# Mutating an antibody Fv against a bacterial carrier domain-containing protein

The target was a bacterial carrier domain-containing protein: MTDAQKTAALEIMDLFKQAIWEVDQKQLDDLELNHQISSLGIDSVAMLEVIGFLEDELEIHLPDEMLANVKTVGDLAMAVSKVRAAA

The starting Fv, with VH and VL each numbered sequentially: VH: QVQLVQSGAEVKKPGASVKVSCKASGYTFTDDIMHWVRQAPGQGLEWMGETDALYDYITYNEKFKGKATMTRDTSTSTAYMELSSLRSEDTAVYYCTIDLRSIYALEYWGQGTLVTVSS VL: DIVMTQTPLSLSVTPGQPASISCRSSQSLVNFAGTNWLEWYLQKPGQSPKLLIYKASNRASGVPDRFSGSGSGTDFTLKISRVEAEDVGVYYCFQSYDDPYTFGQGTKLEIK

Structure prediction before any mutation:
């Protein structure tokens, strides 16, 4: 993974933590890219709101097809990066 | 054509170590998620862990932490799994298998490596 | 850990007849995006496992259309509309929803 890719992934992870705080008032201190989203204690409705927050902040749209493949924080970061690269 | 070729069968004594190799070809060895799965004789399949080449993470099934060490050598497109302090219950066939991030499933499997631990 | 329970553990089928295998998980495998992280694998005698179905219902490349997967949440089914001799082996369901990822116990399919 290049330095630019690493920086982008960390930026997306920081924004993801911010979104979770804004949507669910949950503070995640030790989040890593390999963590399962299913293990974060965030229900599906809140998680969809978190996705909406990310889309608004980054002015992107994450297609349902891409979200269907997201299991980990890293998967989400990759989906965001692919959409941003195509824009 | 995607292919995973594993090292040959090993016979070890209790307390020894073994390193199983998995040589990959037919795809770029830097974006995949490689998993290791074991199968004790006459038993079912058991997931041991994964290495994510893109983000450089390793996730071990807690059961195998301290037993298994998973590594990669990108210059030879070869993954390794080392098992330490072998016991008779470590006797199994060990498979490497990959997820290429296309369908997000274990699409390609190595042929398996039998590791036998006996005194 | 998510426990995967298959039923039956063994079945014997006359060629040309249908077969059905159930897999139940101890917790839901559906993620926030509606994806069921449930896969089916076939291990033929003396061979490595081979992917049949991913995301509960999608056939992998090269898998005959007589194989179909269905279900959502905690209850999943693999169906073979007409069993052939080449379908003999052990079928495993597998969850890739949360670590550790886990397999069912396996269902051995034999020809009667």
């Amino acid at each position: 993974m290049t330095d630019a890719q690493k920086t982008a992934a960390l930026e997306i992870m920081d924004l993801f933590k911010q979104a979770i705080w804004e949507v669910d008032q949950k503070q995640l201190d030790d989040l890593e890219l390999n963590h399962q989203i299913s293990s974060l204690g965030i229900d599906s409705v809140a998680m969809l709101e978190v996705i909406g927050f990310l889309e608004d902040e980054l002015e992107i749209h994450l297609p349902d097809e891409m979200l269907a493949n997201v299991k980990t924080v890293g998967d989400l970061a990759m989906a965001v990066s692919k959409v941003r690269a195509a824009a | 054509q995607v292919q995973l070729v594993q090292s040959g069968a090993e016979v070890k004594k209790p307390g020894a170590s073994v390193k199983v190799s998995c040589k990959a070809s037919g795809y770029t060895f830097t974006d995949d998620i490689m998993h290791w799965v074991r199968q004790a004789p006459g038993q079912g399949l058991e997931w041991m862990g994964e290495t994510d080449a893109l983000y450089d993470y390793i996730t071990y099934n807690e059961k195998f932490k301290g037993k298994a060490t998973m590594t990669r050598d990108t210059s030879t497109s070869t993954a390794y799994m080392e098992l330490s302090s072998l016991r008779s219950e470590d006797t199994a066939v060990y498979y490497c298998t990959i997820d290429l991030r296309s369908i997000y499933a274990l699409e390609y499997w190595g042929q398996g490596t039998l590791v036998t631990v006996s005194s | 850990d998510i426990v995967m329970t298959q039923t039956p553990l063994s079945l014997s089928v006359t060629p040309g007849q249908p077969a059905s295998i159930s897999c139940r998980s101890s917790q839901s495998l559906v993620n926030f995006a509606g994806t069921n992280w449930l896969e089916w694998y076939l291990q033929k005698p003396g061979q490595s496992p081979k992917l049949l179905i991913y995301k509960a219902s999608n056939r992998a490349s090269g898998v005959p259309d007589r194989f179909s997967g269905s279900g959502s949440g905690t209850d999943f089914t693999l169906k073979i509309s007409r069993v052939e001799a080449e379908d003999v082996g052990v079928y495993y369901c597998f969850q890739s929803y949360d670590d550790p990822y886990t397999f069912g116990q396996g269902t051995k399919l034999e020809i009667k």

All structures and effects on binding described here were computed, and none was tested by experiment.

Mutant 1. VH Y57T, VL F32S and VL S96G were made in the starting Fv. VH Tyr57 had rested against target Glu32, Leu33 and Asn34, VL Phe32 against target Ile37, Ser44, Met47, Ile51, Leu67 and Val70, and the VL Ser96 backbone had hydrogen-bonded to target Lys71. The predicted consequence for complex formation: a large loss. No reliable binding arrangement emerged, so removal of aromatic packing was only a plausible cause. The starting Fv remained the current lead.

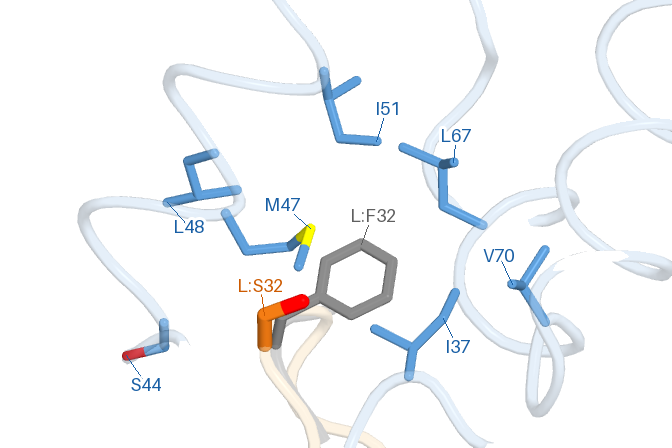
VL F32S near target Ile37, Met47, Ile51 and Leu67, with the old side chain gray, the new one orange and target residues blue. Dashes in these pictures mark polar contacts in a single prediction; only those that persist from model to model count as bonds in the text.

Mutant 2. VL received N31D, D99N and Y101P. Its Asn31 had hydrogen-bonded to the target Val70 backbone and its Tyr101 to target Gln36, which VL Asp99 only grazed. With these introduced, predicted affinity held about steady. Both bonds disappeared, and VL Asn99 stayed peripheral. New bonds from VH Tyr57 to target Glu32 and VL Lys55 to the target Ala68 backbone may have compensated. The mutant was set aside.

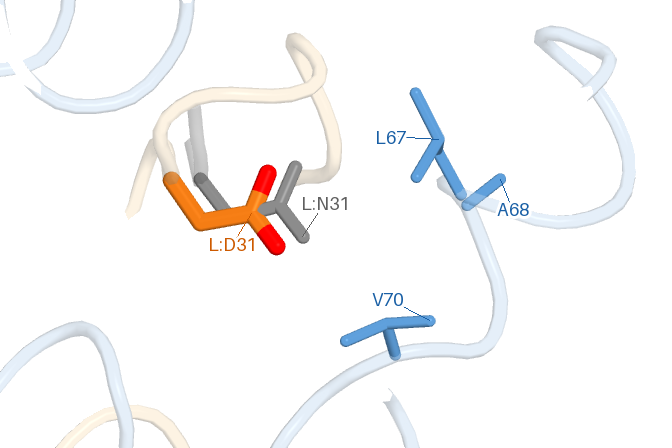
VL N31D beside target Leu67, Ala68 and Val70.

Mutant 3. VH R101N was combined with VL S96R and D98N. VH Arg101 had formed a salt bridge with target Asp75 and touched target Met78, while VL Ser96 and Asp98 had hydrogen-bonded to target Lys71 and Ser39, respectively. The effect on modeled binding was negative. VL Asn98 kept its bond, but VH Asn101 made no lasting contact, and VL Arg96 put a positive charge near target Lys71. Repulsion and lost contacts probably contributed. Nothing was kept.

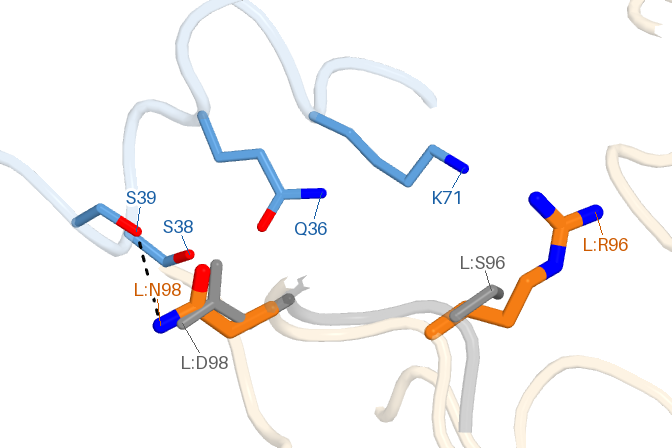
VL D98N and S96R with target Gln36, Ser38, Ser39 and Lys71.

Mutant 4. VH L54W replaced a leucine that only brushed target Met1 and Met78. The computed consequence for complex formation was a gain. The tryptophan packed against both methionines and target Gln5, although VH Arg101 lost its salt bridge. The broad indole ring likely covered surface that leucine could scarcely reach. This became the current lead.

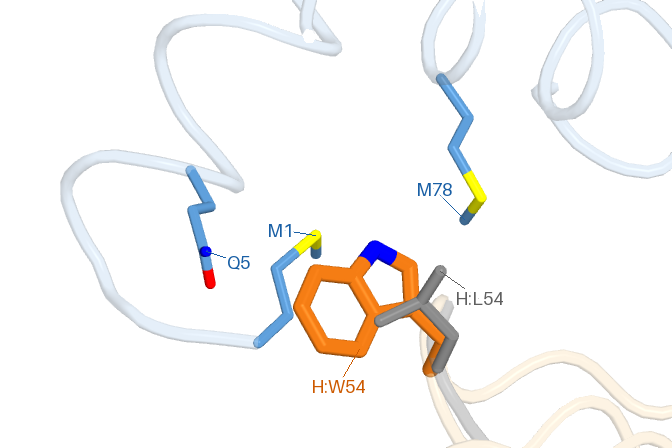
VH L54W with target Met1, Gln5 and Met78.

Mutant 5. VL F32L altered the ring lying among target Ile37, Ser44, Met47, Ile51 and Val70. With leucine introduced, predicted affinity fell sharply. It packed against only target Met47 and Leu67. Hydrophobicity alone was apparently insufficient, as this patch seemed to need phenylalanine's size and flat shape. The current lead stood.

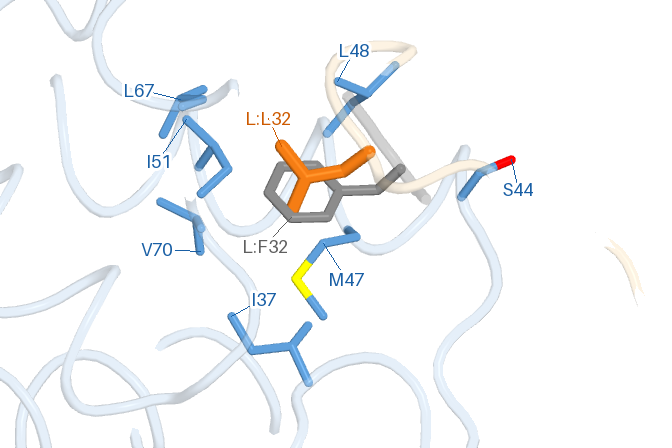
VL F32L among target Ile37, Met47, Ile51, Leu67 and Val70.

Mutant 6. VH Y104N accompanied VL N31D and Y101P. VH Tyr104 had leaned on target Asn69, while VL Asn31 and Tyr101 had hydrogen-bonded to target Val70 and Gln36. The predicted effect on binding was positive, and all three entered the current lead. VH Asn104 hydrogen-bonded to the target Asn69 backbone. Both old VL bonds vanished, but VL Asp99 now bonded to target Gln36, and VH Tyr57 to the target Leu33 backbone. Mutant 2 had included both VL mutations without benefit, hinting at Y104N, though no mutant isolated it.

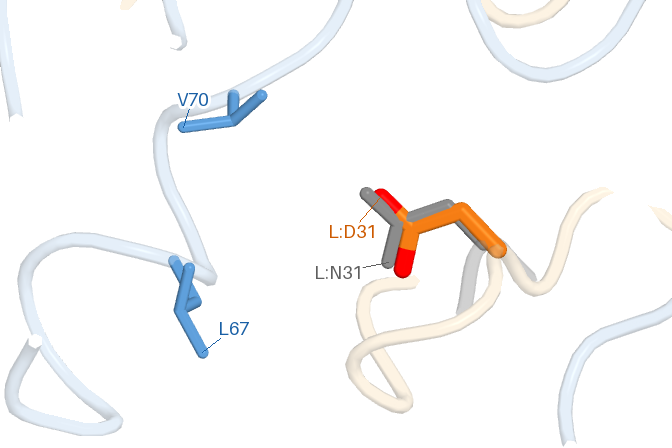
VL N31D beside target Leu67 and Val70.

Mutant 7. VL T35V changed a threonine hydrogen-bonded to the target Ala68 backbone. The expected consequence for complex formation: little difference. The similarly shaped valine packed against that alanine, perhaps offsetting the missing bond. Threonine was retained.

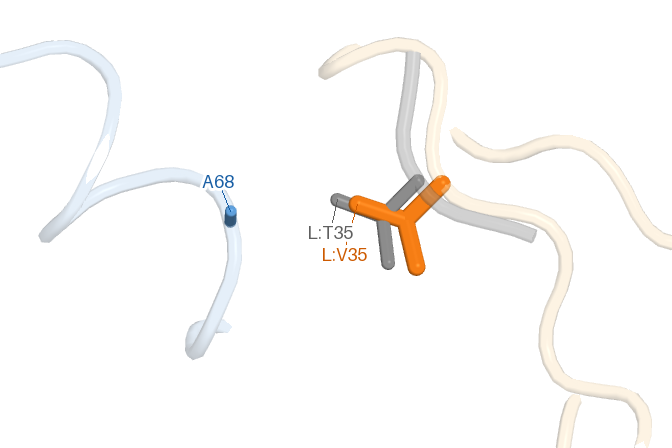
VL T35V beside target Ala68.

Mutant 8. VH W54L and Y57R came with VL D99N. VH Trp54 had covered target Met1, Gln5 and Met78; VH Tyr57 had lain along target Glu32 to Asn34, hydrogen-bonding there; VL Asp99 had bonded to target Gln36. With these introduced, modeled affinity dropped steeply. VL Asn99 kept its bond, and VH Arg57 formed a salt bridge with target Glu32 but left target Leu33. VH Leu54 held only target Met1, and other packing on target Met78 also disappeared. Lost packing probably outweighed the new charge pair. The mutant was discarded.

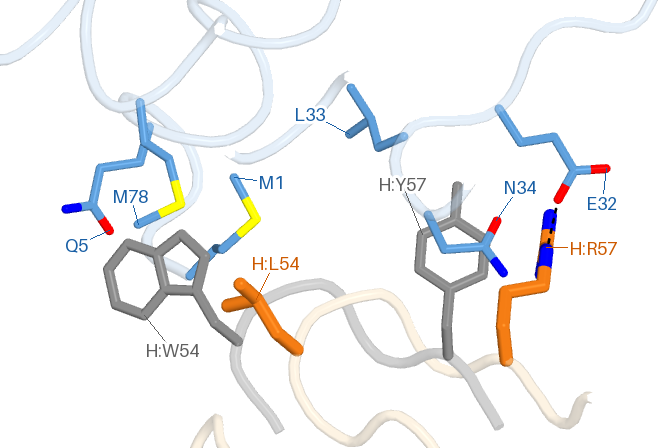
VH Y57R and W54L with target Met1, Gln5, Glu32, Leu33, Asn34 and Met78.

Mutant 9. VH Y57R and R101T were joined by VL Y97F. The original residues had contacted target Glu32 to Asn34, Met78 and Ser38, respectively. The effect on predicted binding was strongly negative. The complex was too uncertain for contacts to explain this, although Y57R, shared with mutant 8, was a suspect. The current lead was unchanged.

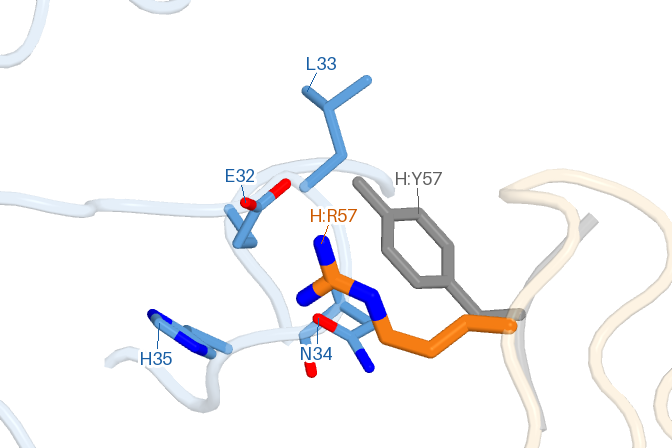
VH Y57R, superimposed on the current lead's pose, near target Glu32, Leu33, Asn34 and His35.

Mutant 10. VL D98Q and D99R replaced aspartates hydrogen-bonded to target Ser39 and Gln36, respectively. For complex formation, the prediction was a gain. VL Gln98 bonded to the target Ser38 backbone. VL Arg99 bonded to the target Asn34 backbone, lay against target Gln36 and bonded to it through its own backbone. Longer side chains plausibly reached main-chain groups that aspartate could not. Both passed into the current lead, their individual contributions unknown.

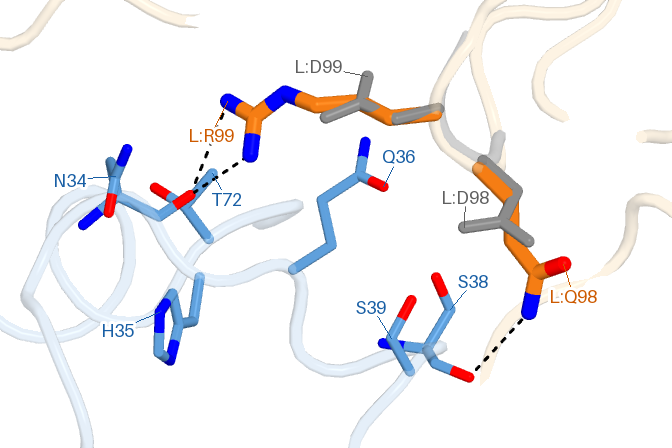
VL D98Q and D99R with target Asn34, Gln36, Ser38 and Ser39.

Mutant 11. VH R101D reversed the charge of a residue resting on target Met78. With aspartate introduced, computed affinity hardly moved. The new carboxylate sat near target Asp75, where repulsion would be expected, so the contacts did not explain this tolerance. Arginine stayed.

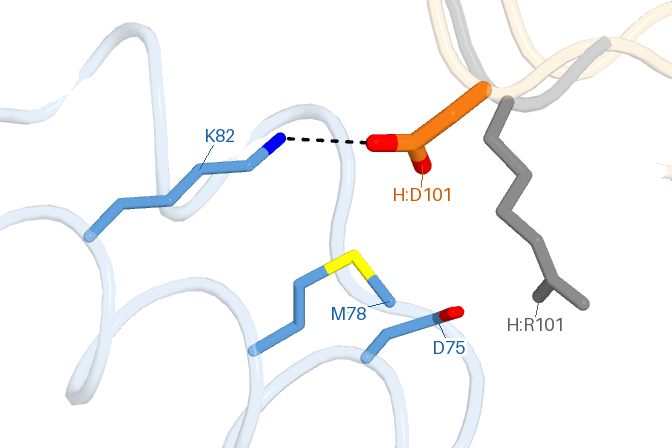
VH R101D with target Asp75, Met78 and Lys82.

Mutant 12. VH Y55E and R101K were combined with VL A33G. VH Tyr55 had contacted target Met1, Leu33, Gly74 and Met78, hydrogen-bonding to the glycine's backbone; VH Arg101 had touched target Met78, and VL Ala33 target Leu67. The modeled effect on binding was negative. VH Lys101 formed a salt bridge with target Asp75, but VH Glu55 and VL Gly33 found no stable partners, and VH Trp54 lost some packing. A carboxylate probably suited this nonpolar surface poorly. None was adopted.

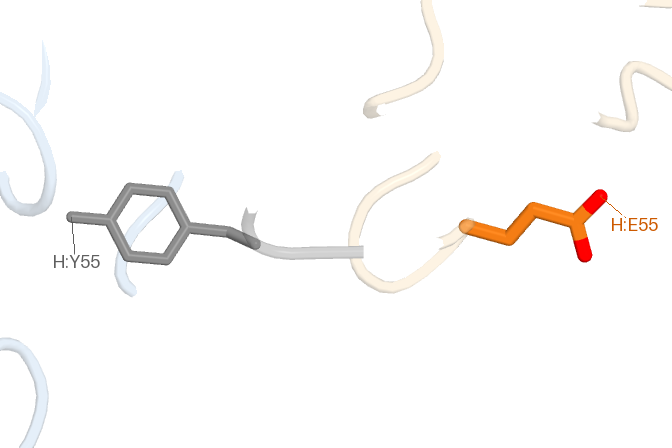
VH Y55E, with the earlier binder superimposed on the new pose and no target residue within drawing range.

Mutant 13. VH W54L and S102K changed the tryptophan covering target Met1, Gln5 and Met78 and a serine skimming target Asn69. The predicted consequence for complex formation was a loss. VH Leu54 kept only target Met1, VH Lys102 remained peripheral, and VH Arg101 regained its salt bridge. Read alongside mutant 4, this implicated the missing indole. The current lead stood.

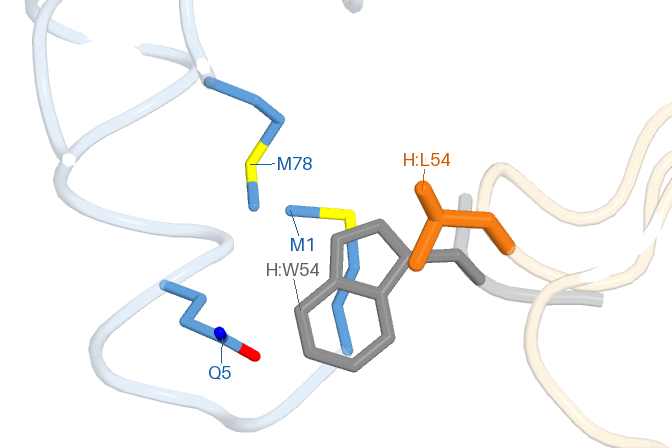
VH W54L with target Met1, Gln5 and Met78.

Mutant 14. VH Y55Q accompanied VL F32M and S96L. The tyrosine had occupied the patch around target Leu33 and Met78, the phenylalanine that around target Met47, and the serine had hydrogen-bonded to target Lys71. With these introduced, predicted affinity fell greatly. VH Gln55 touched target Gly74 and bonded to target Asp75, VL Met32 reached only target Ser44, Met47 and Ile51, and VL Leu96 kept just the backbone bond. Thinner packing at both patches was the likely cause. The mutant was dropped.

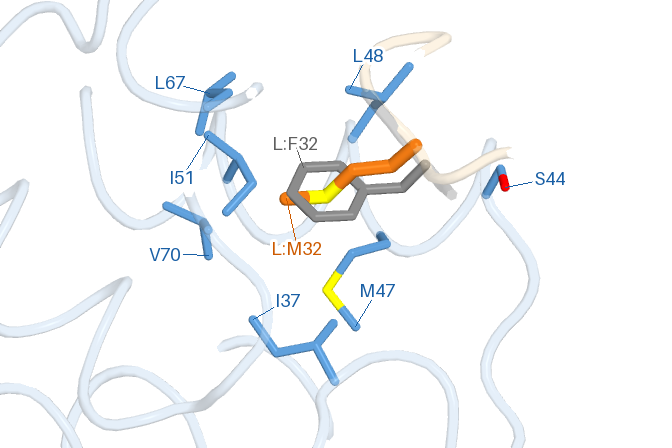
VL F32M among target Ile37, Ser44, Met47, Ile51, Leu67 and Val70.

Mutant 15. VH Y55I and VL R99K replaced the tyrosine on target Met1, Leu33, Gly74 and Met78 and the arginine on target Asn34 and Gln36. The computed effect on binding was negative. VL Lys99 preserved most of arginine's contacts, whereas VH Ile55 met only target Leu33 and Asn34, and the neighboring VH aromatics lost contacts. Removing tyrosine seemed the likelier cause, though it was not tested alone. Neither mutation was kept.

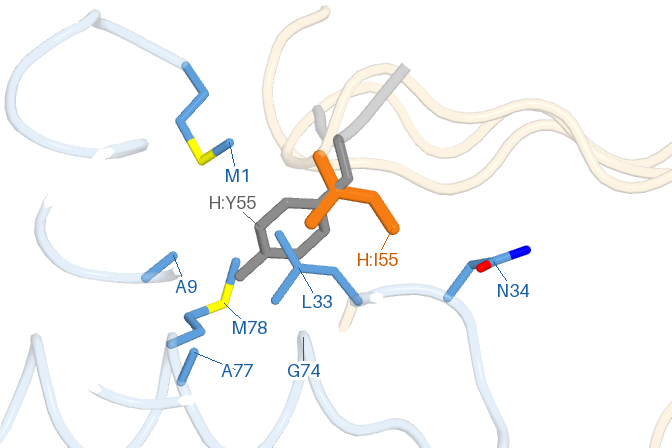
VH Y55I with target Met1, Leu33, Asn34, Gly74 and Met78.

The best design was mutant 10, carrying VH L54W and Y104N with VL N31D, D98Q, D99R and Y101P. Its interface was modeled with confidence, and it was predicted to bind far better than the starting Fv.

Its sequence: VH: QVQLVQSGAEVKKPGASVKVSCKASGYTFTDDIMHWVRQAPGQGLEWMGETDAWYDYITYNEKFKGKATMTRDTSTSTAYMELSSLRSEDTAVYYCTIDLRSINALEYWGQGTLVTVSS VL: DIVMTQTPLSLSVTPGQPASISCRSSQSLVDFAGTNWLEWYLQKPGQSPKLLIYKASNRASGVPDRFSGSGSGTDFTLKISRVEAEDVGVYYCFQSYQRPPTFGQGTKLEIK

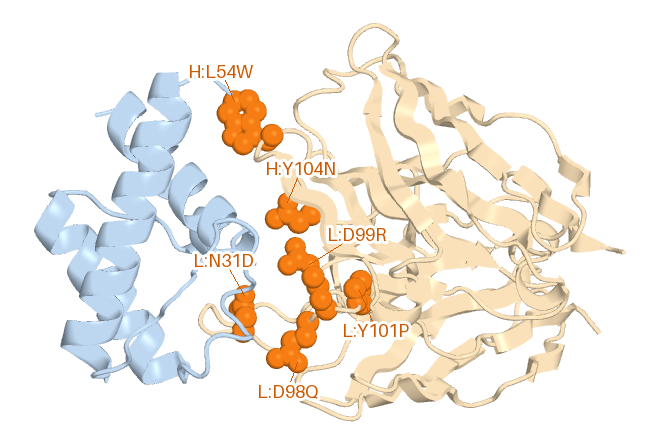
The final complex, with the target pale blue, the binder pale orange and side chains differing from the start as orange spheres.

Overall, the predictions favored aromatic side chains on two largely nonpolar target patches. VL Phe32 suited the one formed by target Ile37, Met47, Ile51, Leu67 and Val70. VH Trp54 and Tyr55 suited the one around target Met1, Leu33 and Met78, with VH Tyr57 alongside on target Glu32 to Asn34. Around these, the predictions favored polar side chains reaching the target backbone, namely VH Asn104, VL Gln98 and VL Arg99. Evidence for these three and for both tyrosines came only from combined mutations. VL position 35 tolerated valine, and VH position 101 tolerated aspartate. The main thing to avoid was replacing those four aromatics with smaller or charged residues: every mutant that did so was predicted to bind worse, even when it gained a salt bridge.